Side-chain swaps in a nanobody against a Eubacteriales regulatory protein

The target is a regulatory protein from Eubacteriales: MKFVDIGFGNIASAERILCIAAADSAPIRRMIQDARDRSMLVDACAGKKCRSVIVMDSDHVVTSAIEVNELREELRR

The starting nanobody, numbered sequentially along its chain: QLQLVESGGGLVQAGGSMRLSCAASRNVDDYFVGWHRQAPGKQRELVAKILYDLTYYADSVKGRFTISRDNTKNTVYLQMNSLKVEDTAVYYCAAHKLFGRGRYWGQGTQVTVSS

Computed backbone of the complex, before any changes:
């Protein structure tokens, strides 16, 4: 099982990541807020600007300060 | 409540291309919409799905298949290029709202890739 560093000492199982996107569009920001309101948000930004969003196969939404392209490099498929 | 209708399937020679369409009976902008497939004797498998800028592709189709959507038609497309015999299956459109219950399914469209 491979783990991916999502910043600030947090890790995520690469096999459980469904998809990722930049955290910079209005629909994505609404999705993040909806996840927060439902206790389905894992905020891994540690007070920094969130740059990416990660959707897990469990429907949890993870926000990270790591840019989406850097996460893609970590995920290598 | 939500109906999904697939179209575009049929017979194609290996190496060819085909585009599937999934028309939704109402707005699905906030749904993951995508495609599963089931080959004879195999379990149904997720092929691709899309929500906003989020896309997923199974490893077996990456680089060959492209999922897209047309907001004005409530329609999601699967462009399938470089088709292989192993892509032969019934393809089902599915929609699932993030954090919602249940999943909606279409009735399926047959894709047959001949060598």
């Amino acid at each position: 099982m491979k783990f991916v560093d999502i910043g600030f000492g947090n890790i995520a199982s690469a096999e459980r990541i469904l998809c990722i996107a930049a955290a910079d569009s209005a629909p994505i920001r609404r999705m993040i807020q909806d996840a927060r309101d439902r206790s389905m948000l894992v905020d891994a930004c540690a007070g920094k600007k969130c740059r990416s969003v990660i959707v897990m196969d469990s429907d949890h939404v993870v926000t990270s300060a790591i840019e989406v392209n850097e996460l893609r490099e970590e995920l290598r498929r | 409540q939500l109906q999904l209708v697939e179209s575009g399937g049929g017979l194609v020679q290996a190496g060819g291309s085909m585009r599937l369409s999934c028309a939704a009976s109402r707005n699905v902008d906030d749904y993951f919409v995508g495609w599963h497939r089931q080959a004879p004797g195999k379990q149904r498998e997720l092929v691709a799905k899309i929500l906003y800028d989020l896309t997923y592709y199974a490893d077996s189709v990456k680089g060959r298949f492209t999922i897209s959507r047309d907001n004005t038609k409530n329609t999601v497309y699967l462009q399938m290029n470089s088709l292989k015999v192993e892509d032969t299956a019934v393809y089902y459109c599915a929609a699932h709202k993030l954090f919602g219950r249940g999943r909606y399914w279409g009735q399926g469209t047959q894709v047959t890739v001949s060598s």

Nothing here comes from a binding experiment; structures and outcomes alike are predicted.

What happens with methionine in place of the binder's Tyr56, a CDR2 residue resting against target Leu18? The candidate ranks worse than the parent, meaning the best design so far, and is set aside. It has no reliably modelled pose, but a flexible chain may cover Leu18 less well than a flat ring does.

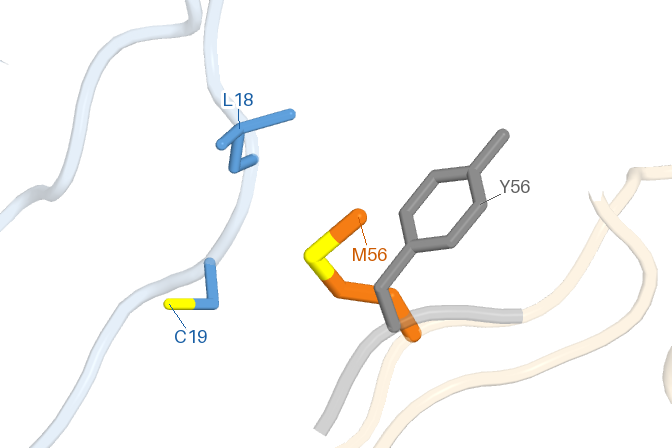
Methionine in place of Tyr56 near target Leu18 and Cys19, with the old side chain gray, the new one orange and target residues blue. Here and below, any dashes link polar atoms that lie close in one sampled model; some don't hold up in repeat predictions, and the text doesn't count them.

How does the binder fare with valine in place of Leu98, which reaches from CDR3 to target Met31 and Asp59? It comes out behind in the prediction, so leucine stays. The new contacts are uncertain, though valine is plausibly too short to span the same gap.

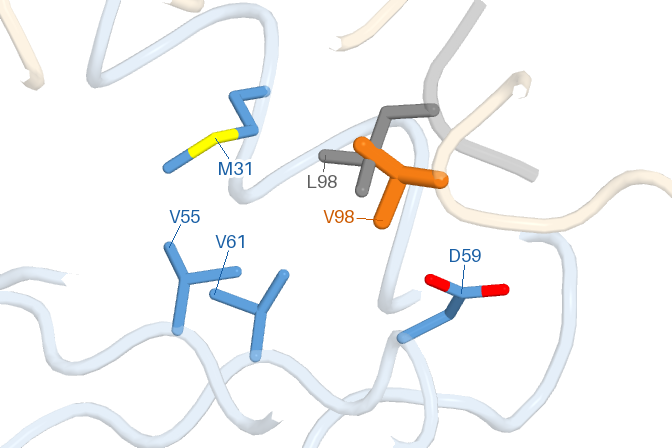
Valine in place of Leu98, with target Met31, Val55, Asp59 and Val61.

What about tryptophan in place of Phe32 together with tyrosine in place of Leu51? In the parent, Phe32 of CDR1 lies against target Cys19 and Val55, while Leu51 of CDR2 only grazes target Met31. The pair is predicted to be harmful and is dropped. No dependable pose emerges; both swaps add bulk and could crowd the interface, but neither can be singled out.

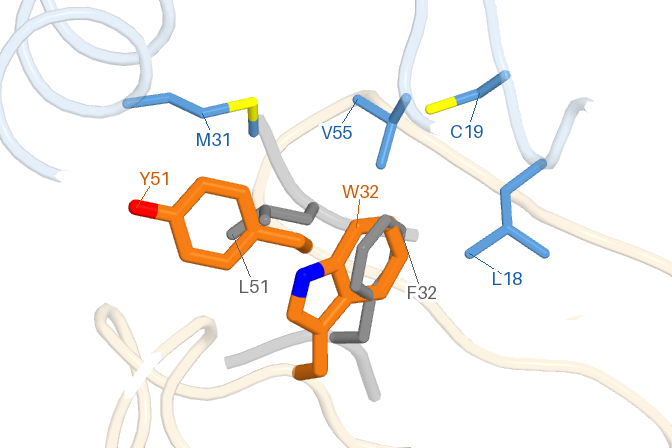
Tryptophan in place of Phe32 and tyrosine in place of Leu51, with target Leu18, Cys19, Met31 and Val55.

What if CDR2 takes isoleucine in place of Asp53 and valine in place of Leu54? Asp53 skims target Ile20, Ala21 and Ser25. Leu54 nestles between the target's strand residues Cys19, Ile20, Ala21 and Val55 and its helix residues Ile28 and Met31. This candidate ranks worse, and the parent stands. Its placement is unresolved: valine may underfill the hydrophobic pocket, or the loss of a polar side chain at 53 may matter.

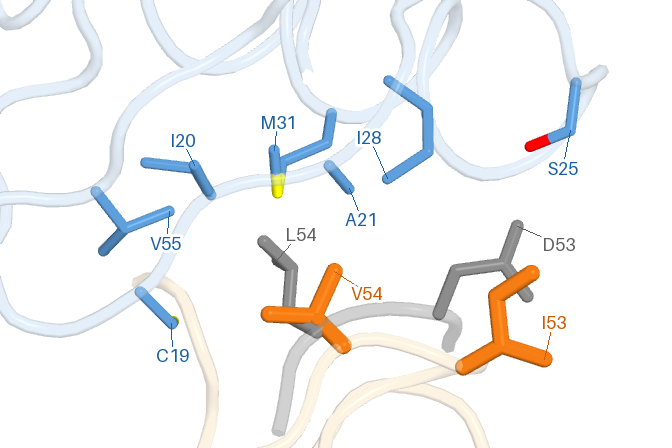
Valine in place of Leu54 and isoleucine in place of Asp53, laid onto the parent's pose, with target Cys19, Ile20, Ala21, Ser25, Ile28, Met31 and Val55.

What follows from isoleucine in place of Thr55, a CDR2 residue in faint contact with target Cys19? The candidate comes out far ahead in the prediction and becomes the parent. Ile55 touches Cys19 just as faintly, so the contacts do not explain the gain. Isoleucine keeps threonine's branched shape while shedding its hydroxyl, which might help settle the segment carrying Leu54 and Tyr56.

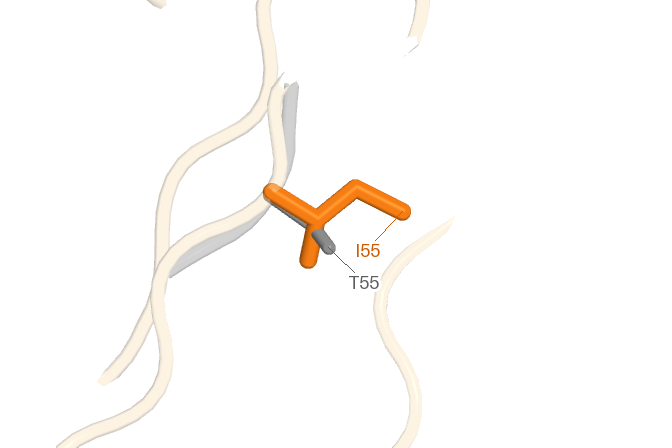
Isoleucine in place of Thr55, with no target residue close enough to draw.

How does leucine do in place of Tyr52, whose ring extends from CDR2 over the target's helical Pro27, Ile28 and Met31? It ranks far worse, and tyrosine is retained. There is no trustworthy pose to inspect, but aromatic rings stack well against proline and methionine, and leucine probably cannot supply the same broad face.

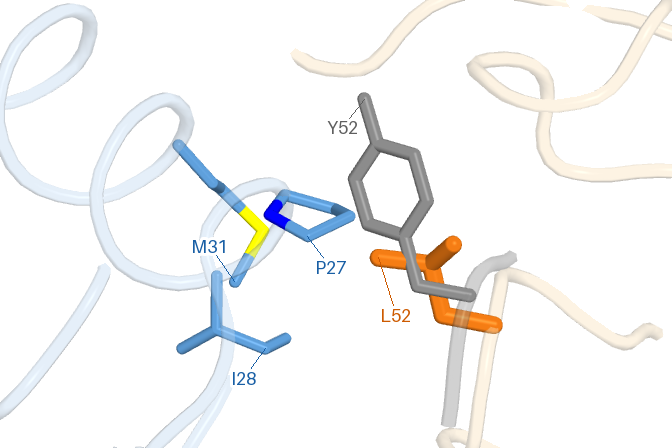
Leucine in place of Tyr52, with target Pro27, Ile28 and Met31.

What comes of combining glutamate in place of Asp53 with phenylalanine in place of Leu98? The parent's Asp53 brushes target Ile20 and Ala21, and its Leu98 leans on target Met31 and Asp59. The combination is predicted to be very harmful and is not kept. It cannot be placed on the target with confidence, and this candidate alone cannot show which larger side chain is responsible.

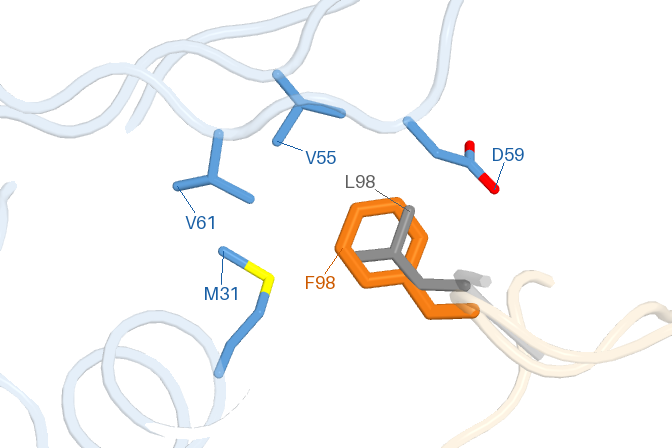
Phenylalanine in place of Leu98, with target Met31, Val55, Asp59 and Val61.

What is the effect of arginine in place of His96, a CDR3 residue with no consistent target contact? The swap is predicted to be helpful and joins Ile55 in the parent. Arg96 forms a salt bridge with target Asp59. Its length and dependable positive charge likely let it engage a carboxylate that the shorter, mostly neutral histidine leaves unused.

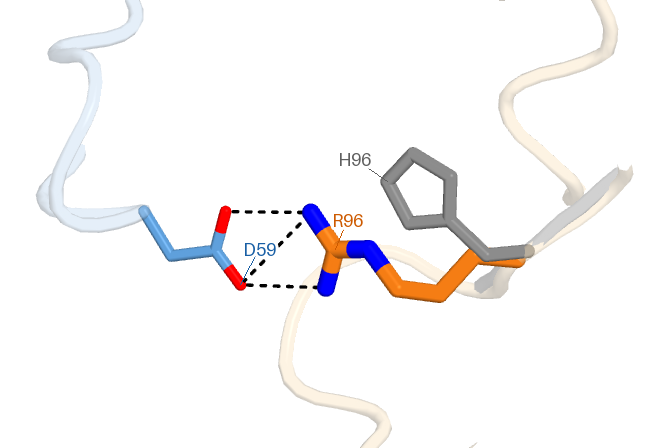
Arginine in place of His96, with target Asp59.

Where does leucine in place of Phe99 leave the design? This CDR3 residue sits against the target's helical Asp34, Ala35 and Arg38, as well as Met40, Asp59 and Val61, and it makes a backbone hydrogen bond to Asp59. The candidate falls far behind in the prediction, so Phe99 remains. No convincing pose results. Leucine is also hydrophobic, which suggests that this site needs the size and flatness of the ring.

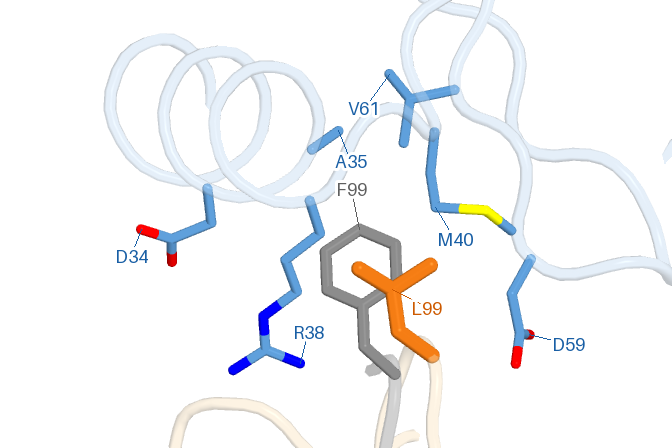
Leucine in place of Phe99, with target Asp34, Ala35, Arg38, Met40, Asp59 and Val61.

And glutamate in place of Arg103, a CDR3 residue that makes no lasting contact with the target? The swap is predicted to be harmless, ranking about level with the parent, which keeps its arginine. Glu103 also stays clear of the target, presumably the reason that reversing the charge matters so little.

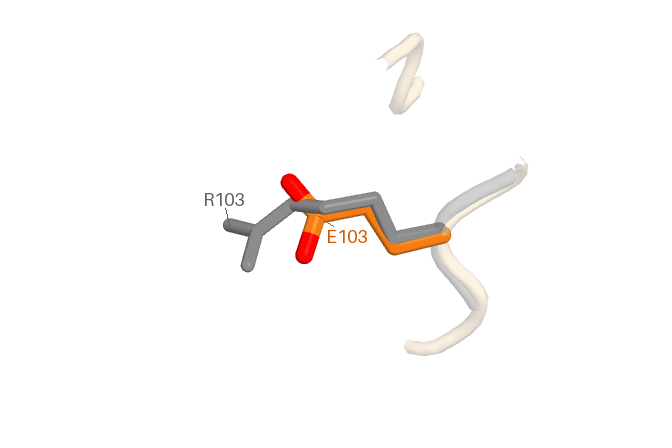
Glutamate in place of Arg103, with no target residue near enough to show.

What results from isoleucine in place of Leu54 along with methionine in place of Ile55? Leu54 occupies the pocket between the target's strands and helix, while Ile55 just reaches target Cys19. The candidate ranks far worse and is discarded. Its pose is uncertain. Moving the branch point at 54 could spoil the fit, and losing the branch at 55 could loosen CDR2, but the effects cannot be separated.

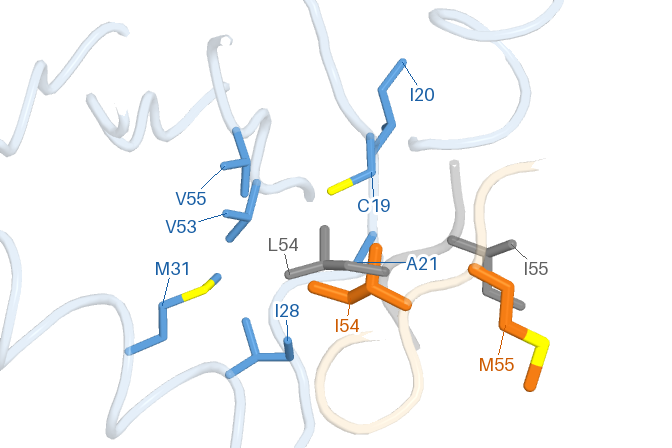
Isoleucine in place of Leu54 and methionine in place of Ile55, with target Cys19, Ile20, Ala21, Ile28, Met31, Val53 and Val55.

How does a candidate fare with glutamate in place of both Asp53 and Gly100? Asp53 lightly touches target Ile20 and Ala21, and Gly100 in CDR3 has no regular partner on the target. This one comes out ahead in the prediction, and both swaps pass into the parent. Glu53 hydrogen-bonds to target Ser25, while Glu100 makes glancing contact with target Asp59. The extra reach at 53 is an appealing explanation, although neither swap is tested alone.

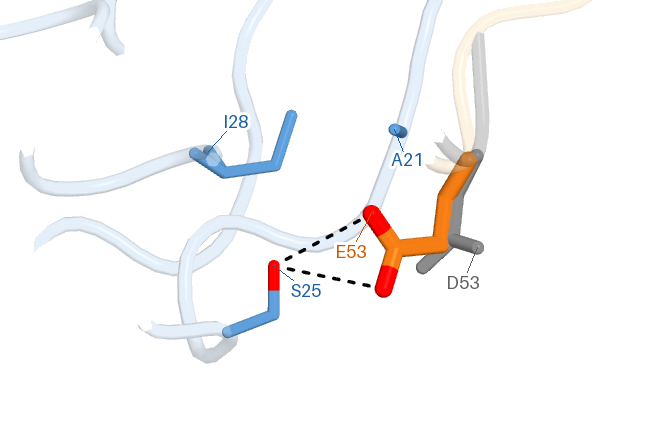
Glutamate in place of Asp53, with target Ala21, Ser25 and Ile28.

What does tryptophan in place of Phe32 do by itself, given that the phenyl ring meets target Cys19 and Val55? It is predicted to be harmful, and Phe32 stays. Trp32 rests on target Leu18 instead of those partners. Elsewhere, binder Glu53 gains contact with target Ile28 and binder Leu54 loses target Ile20. The larger ring seems not to fit the original spot and may nudge CDR2 out of position.

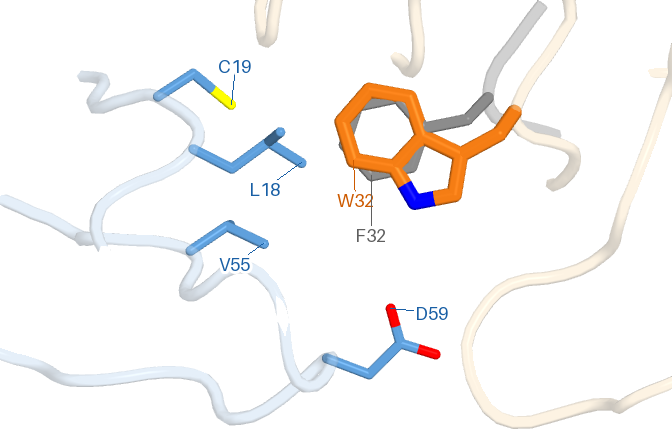
Tryptophan in place of Phe32, with target Leu18, Cys19, Val55 and Asp59.

What about phenylalanine alone in place of Leu98, the neighbor of target Met31 and Asp59? The candidate ranks worse, leaving the parent unchanged. Phe98 keeps those contacts and adds target Val55 and Val61, so touching more of the target is no guarantee of improvement. Since valine also loses here, leucine's size and shape appear to suit the space. Phe98 may also have contributed to the loss when it was paired with Glu53.

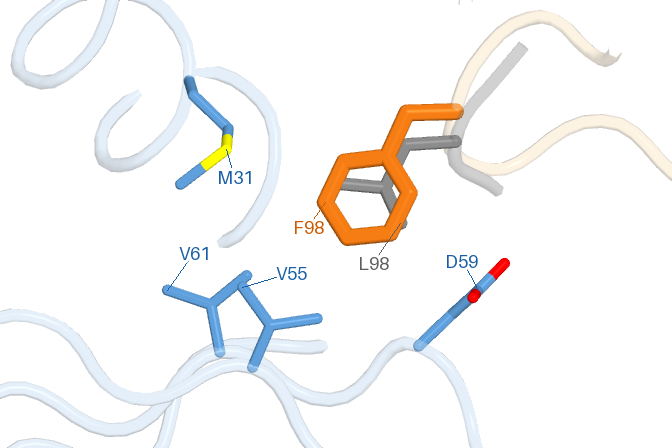
Phenylalanine in place of Leu98, with target Met31, Val55, Asp59 and Val61.

How does phenylalanine serve in place of Leu54, amid target Cys19, Ile20, Ala21, Ile28, Met31 and Val55? It comes out behind in the prediction and is not carried forward. The ring retains all those neighbors and also reaches target Val53, but binder Glu53 loses its hydrogen bond to target Ser25. The pocket may admit the extra bulk only by displacing the adjacent part of CDR2.

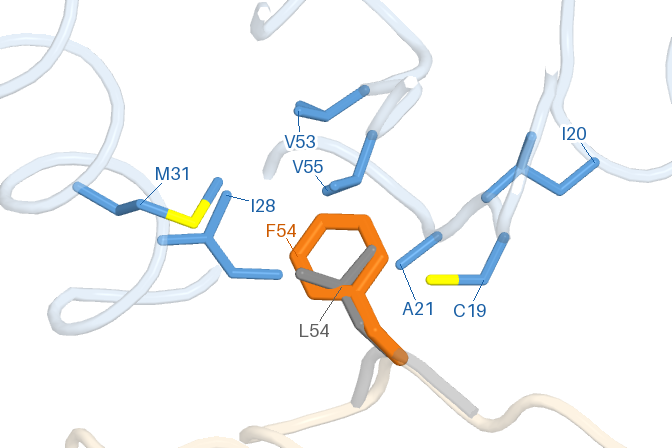
Phenylalanine in place of Leu54, with target Cys19, Ile20, Ala21, Ile28, Met31, Val53 and Val55.

What happens with tryptophan in place of Tyr56, which lies on target Leu18? The candidate ranks far worse, so tyrosine is kept. Trp56 still lies on Leu18, and the contacts leave the drop unexplained. With methionine also unfavorable, the position may depend on tyrosine's particular shape or its hydroxyl.

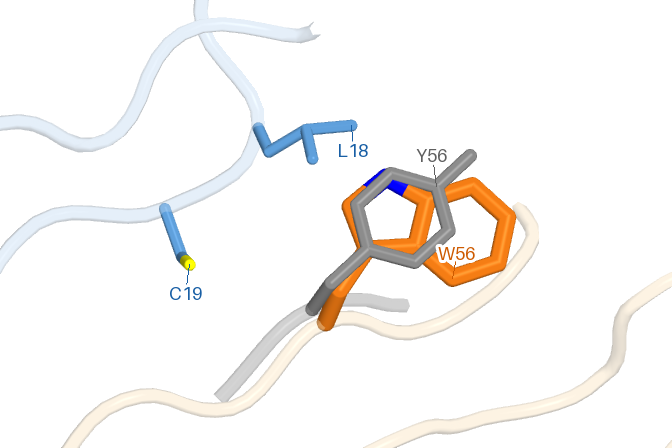
Tryptophan in place of Tyr56, with target Leu18 and Cys19.

The best design overall carries Glu53, Ile55, Arg96 and Glu100. It ranks far better than the start, and its interface is predicted with confidence.

Its sequence is: QLQLVESGGGLVQAGGSMRLSCAASRNVDDYFVGWHRQAPGKQRELVAKILYELIYYADSVKGRFTISRDNTKNTVYLQMNSLKVEDTAVYYCAARKLFERGRYWGQGTQVTVSS

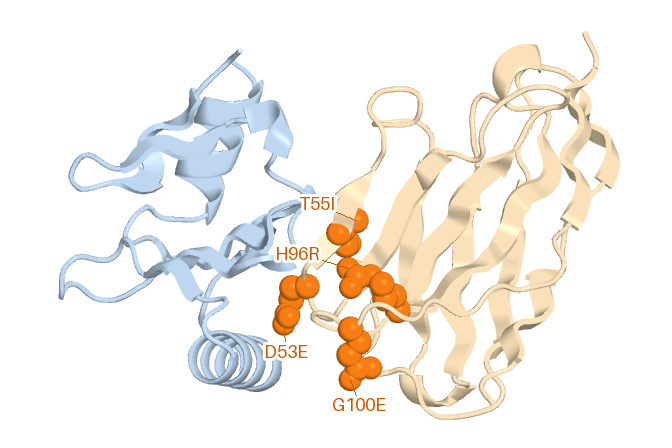
The whole final complex, with the target pale blue, the binder pale orange and the side chains that differ from the start as orange spheres.

Against this target, the predictions favor a closely fitted hydrophobic core. Binder Leu54 fills the pocket between the target's strands and helix, Phe32 covers target Cys19 and Val55, and Leu98 meets target Met31 and Asp59. Aromatic rings are preferred around this core: Tyr52 over target Pro27, Ile28 and Met31, Phe99 between the target's Asp34 to Arg38 stretch and its Val61, and Tyr56 on target Leu18, which binder Lys49 also contacts.

The predictions also favor a long, positive side chain at binder position 96 to pair with target Asp59, and isoleucine at 55 despite its minimal contact. The glutamates at 53 and 100 are favored as a pair, with Glu53 reaching target Ser25, while position 103 accepts either charge. The swaps to avoid are those that resize the core: larger rings at 32 or 56, phenylalanine at 54 or 98, valine at 98, and leucine or methionine where tried for the rings at 52, 56 and 99.